# Mutating a nanobody against a DUF2288 domain-containing protein

The target is a bacterial DUF2288 domain-containing protein: MPDLRAELIANLDESEWEWLIPHVKRDAVILVTPKLNLLDVGIAIAGDKISEVQQWIDQQLLAKPSTVQLGEWNANPNKRFSTLIIQPYVLIQEIPTTSE

The starting nanobody, numbered sequentially along its chain: QVQLVESGGGLVQAGGSLRLSCAASGFDPNIFLMAWFRRAPGKEREFVAAIMLLAGSTYYADSVKGRFTISRDHAKNTVSLQMNSLRPEDTAVYYCAAQDRGRIGGGGGNEFAYWGQGTRVTVSA

The two are predicted to dock like this:
């Protein structure tokens, strides 16, 4: 929907890992693979596209952050993520760095 | 404190191309997203394209995918919209907008912090 896309584009944000930690603690963070467009995922979730979202989960394109990832990010709390809030979830994507 | 100034609008025949530019004057280190919107006569403003400045990710309305390309100029604090295969229904005033960084759980909602005054694009049949 053009109207939904316009509404959700304003909810895009860029956040540091430190700001995301409380949402990880409430189990609300969904890590989105760089293969998917963050806004497209948000639109599907907000539009209740259950089958499409389930396919992404089954393909591990959407997942909770792993324990290893959380450890790495806790060591670098200034790491930045593209974020999109779709209540109650916070969708995130890593912003690539050159030092990996 | 930041001012956005659009340029590049004009009259073009259907099937033609235009390149819009948006120059930012002033500095806000929290700006992370720049976008283009358009308003056709008698219609509501609609989203066209956006780019996250650090991540480089781009987003497009379905109506312009494959025809429009948003990009950032490395040397300047500018964002461009290349519009190809233009159609009469692309006729509108095009606005540049910028969104500054919020925080998870912060206010603000659906508002962009900065808007330009717009540049008119007319596509004749």
């Amino acid at each position: 929907m053009p109207d939904l896309r316009a509404e959700l584009i304003a909810n895009l944000d860029e956040s540091e890992w430190e700001w995301l930690i409380p949402h990880v603690k409430r189990d609300a963070v969904i890590l989105v693979t760089p293969k998917l467009n963050l806004l497209d995922v948000g639109i599907a979730i907000a539009g209740d596209k259950i089958s499409e979202v389930q396919q992404w989960i089954d393909q591990q394109l959407l997942a909770k952050p792993s324990t290893v990832q959380l450890g790495e990010w806790n060591a670098n709390p200034n790491k930045r993520f593209s974020t999109l809030i779709i209540q109650p979830y916070v969708l995130i994507q890593e912003i690539p760095t050159t030092s990996e | 404190q930041v001012q956005l100034v659009e340029s590049g609008g004009g009259l073009v025949q259907a099937g033609g191309s235009l390149r819009l530019s948006c120059a930012a004057s002033g500095f806000d280190p929290n700006i992370f997203l720049m976008a283009w919107f358009r308003r056709a006569p008698g219609k509501e403003r609609e989203f066209v394209a956006a780019i996250m400045l650090l991540a480089g990710s781009t987003y497009y309305a379905d109506s312009v995918k494959g025809r429009f390309t948003i990009s950032r100029d490395h040397a300047k604090n500018t964002v461009s919209l290349q519009m190809n295969s233009l159609r009469p229904e692309d006729t509108a005033v095009y606005y540049c907008a910028a969104q500054d960084r919020g925080r998870i759980g912060g206010g603000g909602g659906n508002e962009f912090a900065y808007w330009g005054q717009g540049t008119r694009v007319t596509v004749s049949a």

All structures and effects on binding described here are computed predictions, not measurements.

## 1. G105L

Gly105, in the nanobody's CDR3, only grazes the target's Ile85. What happens when it becomes leucine?

Predicted affinity increases, and this variant becomes the reference, the design on which further mutations are made and judged. Leu105 lies against the target's Trp19 and His23, and its backbone hydrogen-bonds to Asp13. Nearby, binder Arg101 gains a salt bridge to target Glu16. The benefit probably comes from covering aromatic surface that glycine cannot reach.

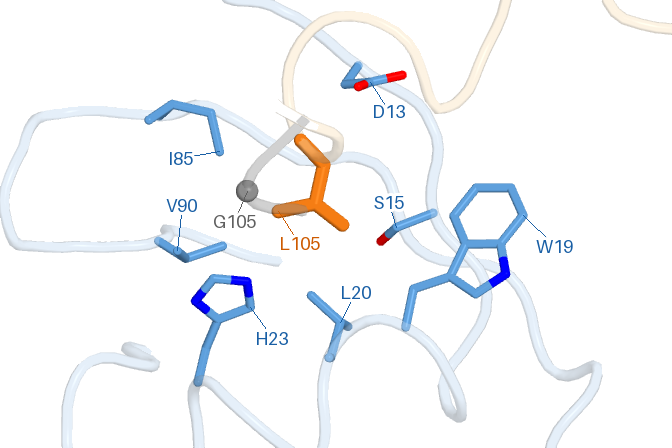
G105L, with the old residue in gray, the new in orange and target residues, including Asp13, Trp19, His23 and Ile85, in blue. Only one of the repeated predictions is pictured each time, with dashes for its possible hydrogen bonds; the description keeps to bonds found in a majority of the models.

## 2. G102D

In the same loop, Gly102 makes backbone hydrogen bonds to the target's Asp13 and Glu14. How does aspartate fare here?

G102D is predicted to be strongly deleterious, and the reference stands. The variant has no reliable modelled pose, so any explanation rests on the earlier structure. A backbone this close to the target strand may leave no room for a side chain, least of all an acidic one beside two other acids.

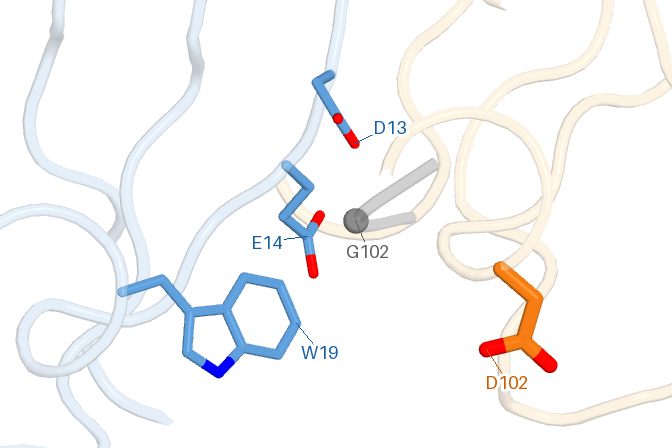
G102D beside the target's Asp13, Glu14 and Trp19.

## 3. L54S

Leu54 of CDR2 rests against Ile95 in a target loop. What does a small, polar serine do in its place?

The variant is predicted to bind more weakly, so leucine stays. Ser54 only brushes the target's Glu14 and Ile95, while binder Arg101 switches its salt bridge from target Glu16 to Glu14. Serine is likely too short and polar to replace the hydrophobic contact.

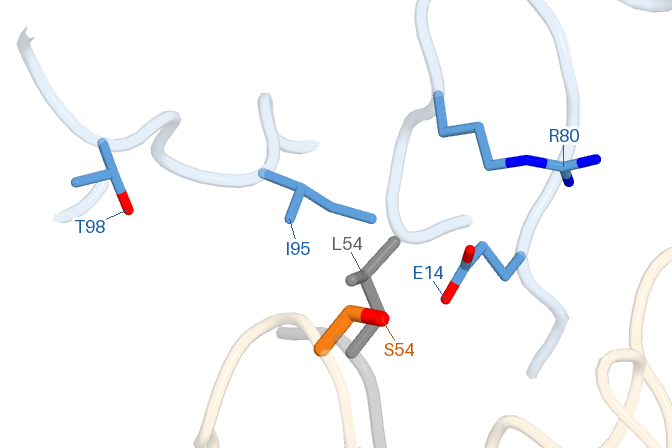
L54S with the target's Glu14, Arg80 and Ile95.

## 4. R101P

Arg101 of CDR3 pairs with the target's Glu16 and lies against Glu14 and the like-charged Arg80. What follows from exchanging it for proline?

Predicted affinity decreases sharply, and the mutation is dropped. No dependable pose emerges. Proline removes any repulsion from target Arg80, but it also gives up the salt bridge and restricts the backbone beside binder Gly102, which plausibly costs much more.

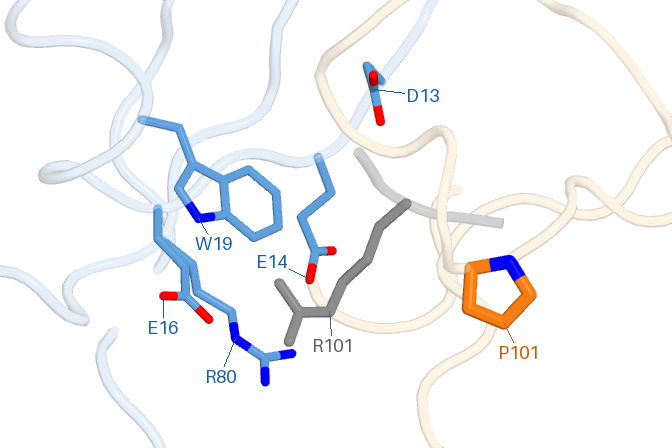
R101P among the target's Glu14, Glu16, Trp19 and Arg80.

## 5. D100V

Asp100 of CDR3 makes only marginal contact with the target's Asp13. Does a change to valine matter?

It is predicted to strengthen binding, and the reference now carries G105L+D100V. Val100 is just as peripheral, and binder Ala50 loses its packing against target Ile9, so the contacts do not explain the gain. Removing a negative charge near an acidic stretch of the target is one possible cause.

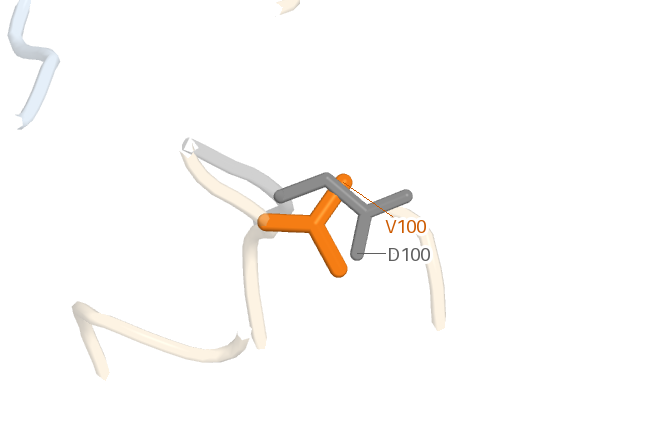
D100V, with no target residue near enough to be drawn.

## 6. R101P+I104L+E111P

Within CDR3, Arg101 now touches the target's Trp19 as well as Glu14, Glu16 and Arg80. The binder's Ile104 meets target Asp13 and Ile85, while its Glu111 has no steady partner. What comes of two prolines and a leucine?

Together they are predicted to weaken binding greatly, and none is kept. Pro101 touches target Trp19 but forms no salt bridge, and neither Leu104 nor Pro111 holds a steady contact. Binder residues 104 and 105 both lose their backbone hydrogen bonds to target Asp13. The loop seems to rearrange, though no single mutation can be blamed.

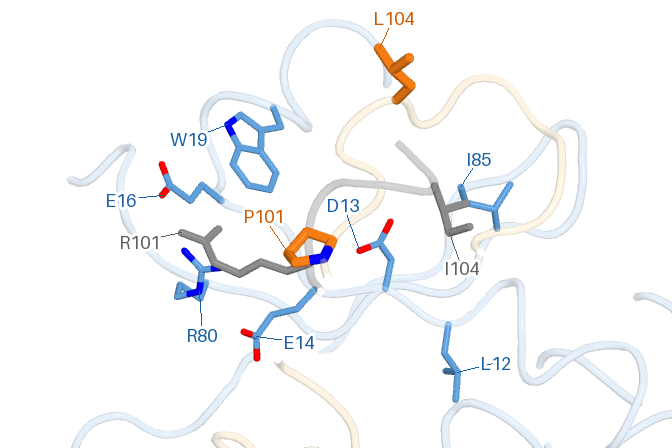
R101P and I104L near the target's Asp13, Glu16, Trp19 and Ile85.

## 7. Y59A

Tyr59 of CDR2 touches the target's Ile9, Leu12, Asn37 and Leu39. What is the effect of trimming it to alanine?

This variant is predicted to bind far more weakly, so tyrosine remains. Ala59 scarcely reaches the target's Arg5, Ile9 and Leu39, and the binder's Met52 and Ala55 also lose contacts. The ring probably covers a largely hydrophobic patch and helps seat the rest of CDR2.

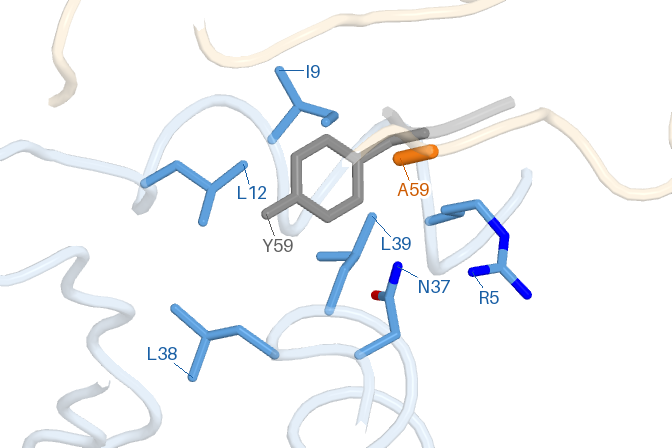
Y59A facing the target's Ile9, Leu12, Asn37 and Leu39.

## 8. A50F+I104W+L105R

Ala50 of CDR2 sits just within reach of target Ile9. In CDR3, Ile104 and Leu105 both contact the target's Asp13 and Ile85, and the leucine also meets Trp19 and His23. How does the interface respond to three larger side chains?

The combination is predicted to be highly deleterious, leaving the reference unchanged. Phe50 reaches the target's Ile9, Leu12 and Leu39, Trp104 spreads over its Asp13, Trp19, Ile85 and Val90, and Arg105 lies on its Trp19. Yet the pose shifts, and both CDR3 positions lose their backbone hydrogen bonds to target Asp13. The added bulk may make contacts at the expense of the overall fit.

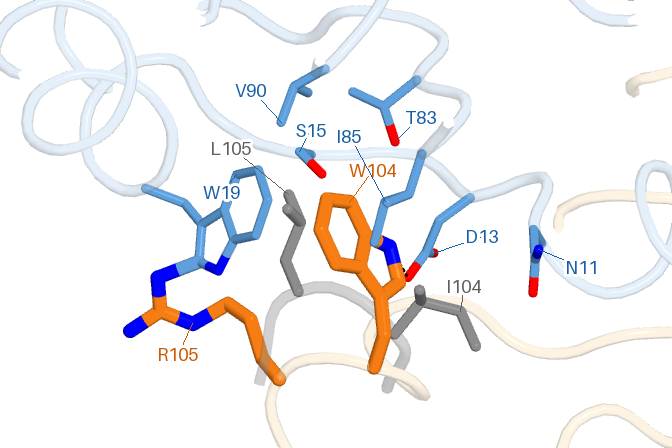
I104W and L105R with the target's Asp13, Trp19, Ile85 and Val90.

## 9. Y59N+G102V+N110F

The binder's Tyr59 covers the patch around target Ile9, its Gly102 hydrogen-bonds to target Asp13, and its Asn110, in CDR3, touches target Ala10. What if they become asparagine, valine and phenylalanine?

Predicted affinity decreases steeply, and the variant is set aside. It cannot be placed on the target with confidence. Losing the tyrosine ring and crowding the glycine site are both plausible causes, but the three effects cannot be separated.

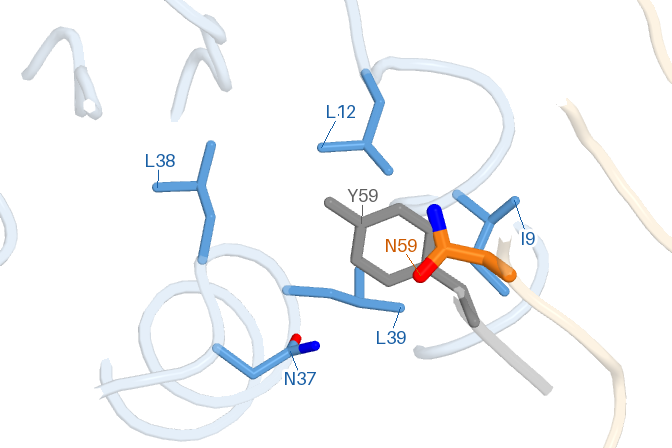
Y59N beside the target's Ile9, Leu12, Asn37 and Leu39.

## 10. G102H

Gly102 of CDR3 holds target Asp13 through its backbone. Does histidine, which lacks aspartate's negative charge, behave differently here?

It too is predicted to weaken binding severely, and glycine is retained. His102 merely skims the target's Asp13 and Trp19, the hydrogen bond is gone, and binder Arg101 loses its packing on target Trp19 and Arg80. Two such different replacements suggest that the constraint is space or backbone shape more than charge.

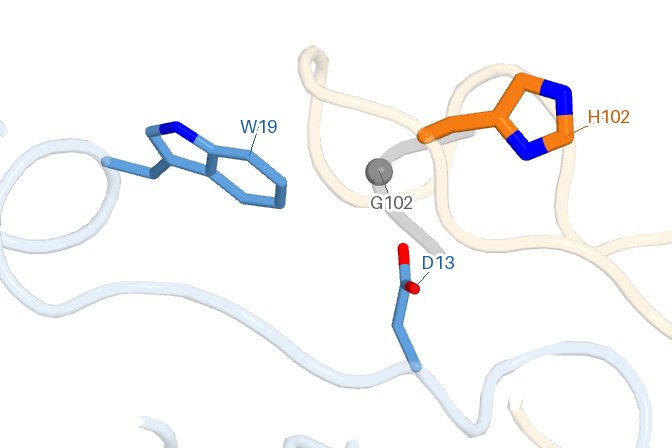
G102H next to the target's Asp13 and Trp19.

## 11. F32Y

Phe32 of CDR1 lies along the target strand at Leu12, Asp13 and Glu14. What difference does tyrosine's single extra hydroxyl make?

A large one: the variant is predicted to bind much more weakly and is not kept. There is no trustworthy pose to inspect. The ring may fit so closely that a hydroxyl either clashes or is buried without a hydrogen-bond partner.

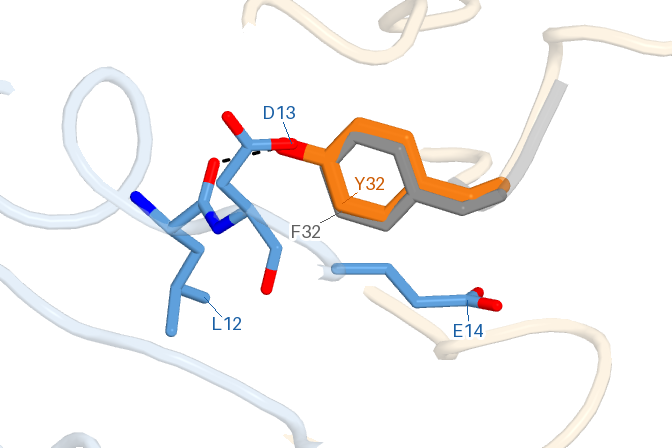
F32Y alongside the target's Leu12, Asp13 and Glu14.

## 12. L54W+Y59A+N110S

The binder's Leu54 touches target Ile95, its Tyr59 the patch around Ile9, and its Asn110 the helical Ala10. What results when the first grows and the other two shrink?

The set is predicted to be strongly deleterious, and the reference holds. Despite its size, Trp54 hardly meets the target's Glu14 and Ile95. Ala59 makes only glancing contacts, while Ser110 still touches target Ala10. Y59A was very costly alone and could account for the result, leaving the other two effects uncertain.

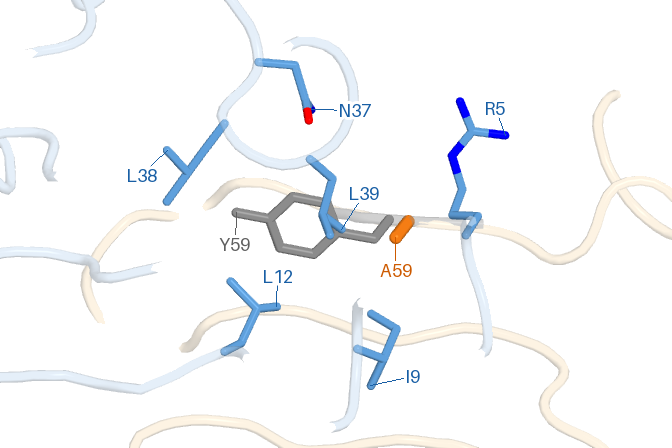
Y59A in this combination, with the target's Arg5, Ile9, Leu12 and Leu39.

## 13. F32N+I104R+L105H

Binder Phe32 lines the target strand from Leu12 to Glu14, while Ile104 and Leu105 between them contact the target's Asp13, Trp19, His23 and Ile85. How do more polar residues fare at all three sites?

Predicted affinity decreases greatly, so none carries forward. The modelled pose is too uncertain to assign contacts. Stripping hydrophobic packing from two loops at once is a likely cause, with each mutation's share unknown.

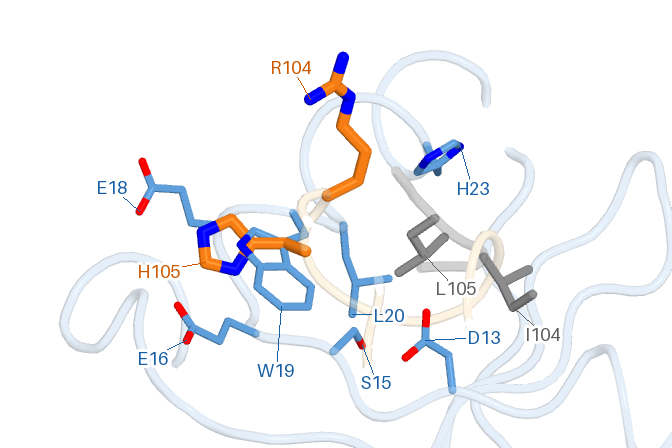
I104R and L105H near the target's Asp13, Trp19 and His23.

## 14. F32H

Histidine offers a smaller, more polar ring than the binder's Phe32. How does it suit the site on the target's Leu12, Asp13 and Glu14?

F32H is predicted to weaken binding drastically, and phenylalanine stays. Again no convincing pose is found. Since both a larger and a smaller polar ring fare badly, the site appears to prefer a nonpolar ring of phenylalanine's size.

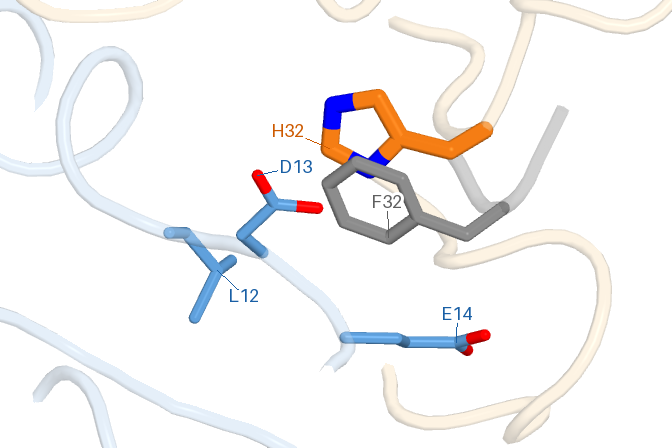
F32H against the target's Leu12, Asp13 and Glu14.

## 15. V100K+I104V+L105R

In CDR3, Val100 grazes target Asp13, while Ile104 and Leu105 hydrogen-bond to it and touch target Ile85. The leucine also covers the target's Trp19 and His23. What do two positive charges and a shorter residue at 104 bring?

The variant is predicted to bind more tightly and becomes the reference. Val104 keeps the backbone bond to target Asp13, adds one to His23, and nestles among Trp19, Thr83, Ile85 and Val90. Arg105 retains only the contact with target Trp19, and Lys100 stays peripheral. Valine may fit this hollow better, and the charges may complement the acidic target, but neither effect is isolated. L105R also appeared in variant 8, so a mutation cannot be judged from one combination.

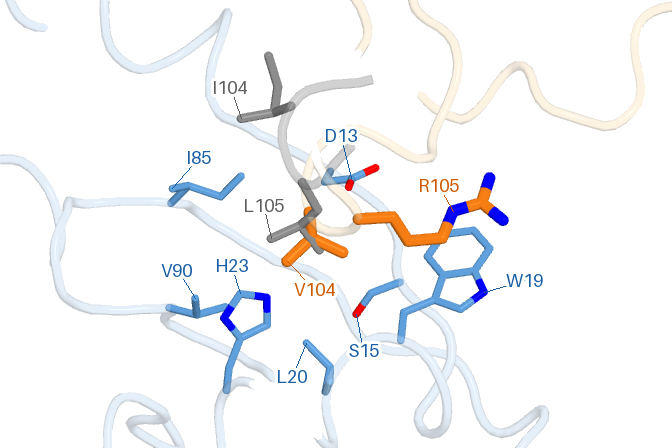
I104V and L105R among the target's Asp13, Trp19, His23, Ile85 and Val90.

## 16. R101N

Binder Arg101 lies over the target's Glu14, Glu16 and Trp19, forming its salt bridge close to target Arg80. What does an uncharged asparagine change?

Predicted affinity decreases, and arginine is kept. Asn101 still touches the target's Glu14 and Trp19 but no longer engages Glu16. The salt bridge seems to be worth more than relief from the neighboring positive charge.

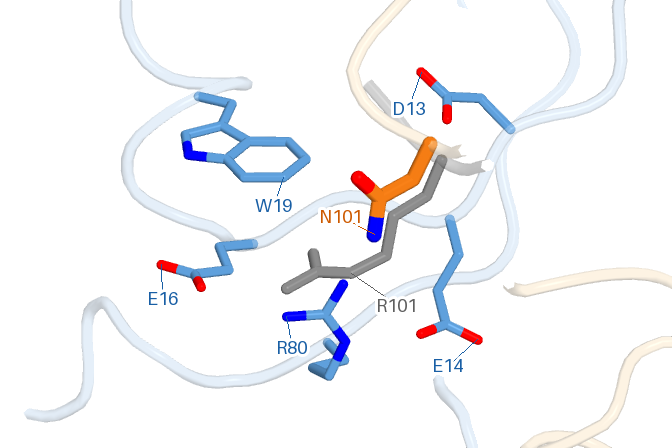
R101N with the target's Glu14, Glu16, Trp19 and Arg80.

## 17. A50L

Ala50 of CDR2 barely reaches target Ile9. What happens when it is extended to leucine?

The mutation is predicted to be about neutral, and the reference is unchanged. Leu50 packs against the target's Ile9 and Leu12, but the binder's Tyr59 and Met52 lose their respective contacts with those residues, and its Phe47 leaves target Ala6. Leucine apparently takes over surface that its neighbors already covered.

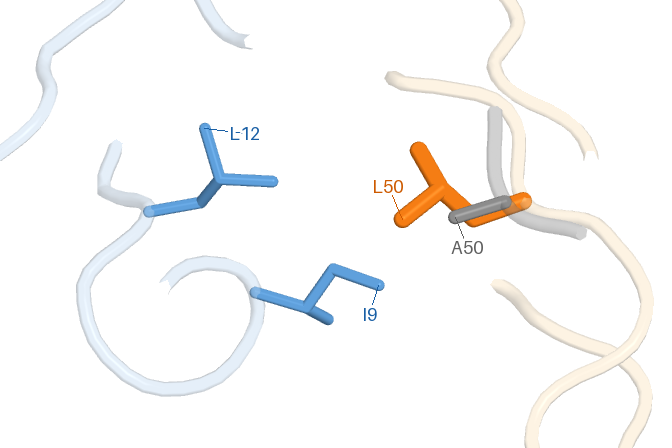
A50L beside the target's Ile9 and Leu12.

## 18. F32M+R101H+G102K

Three binder residues meet one target strand: Phe32 from Leu12 to Glu14, Arg101 at Glu14 and Glu16, and Gly102 at Asp13. How do methionine, histidine and lysine compare?

They are predicted to bind far more weakly as a set and are not adopted. No pose is reliable enough to interpret. Each position was sensitive when mutated alone, so all three changes may contribute.

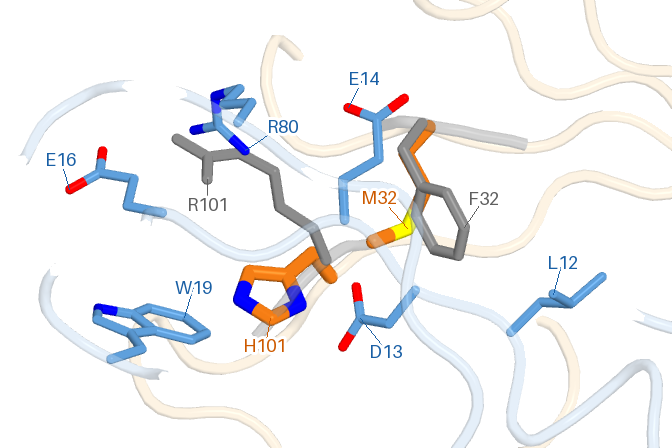
F32M and R101H near the target's Leu12, Asp13, Glu14 and Glu16.

## What the predictions favor

The best design overall is variant 15, which carries D100K+I104V+G105R relative to the start. It has a confidently modelled interface and is predicted to bind far more tightly than the starting nanobody.

Its sequence is: QVQLVESGGGLVQAGGSLRLSCAASGFDPNIFLMAWFRRAPGKEREFVAAIMLLAGSTYYADSVKGRFTISRDHAKNTVSLQMNSLRPEDTAVYYCAAQKRGRVRGGGGNEFAYWGQGTRVTVSA

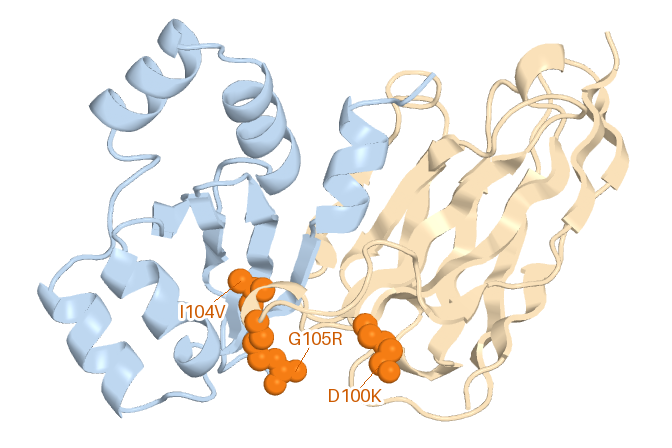
The whole final complex, with the target pale blue, the binder pale orange and the side chains that differ from the start as orange spheres.

The predictions favor a binder that closely follows the target strand from Leu12 to Glu16. On the nanobody, that means phenylalanine at 32, arginine at 101 to pair with target Glu16, and glycine at 102, with the backbone from 102 to 104 hydrogen-bonding to target Asp13. In CDR2, they favor tyrosine at 59 over the target's Ile9, Leu12 and Leu39, and leucine at 54 against its Ile95. The framework adds Phe47 on target Ala6 and Ile9, and Asp62 paired with target Arg5, though neither position is tested here.

The predicted gains lie in CDR3: a non-acidic residue at 100, a side chain at 105 long enough to reach target Trp19, and, in combination with positive charges at both, a compact valine at 104.

The changes to avoid are polar rings at 32, side chains at 102, proline or loss of the salt bridge at 101, and small residues at 54 or 59. Extra bulk at 50 brings no predicted benefit, probably because its new contacts displace existing ones.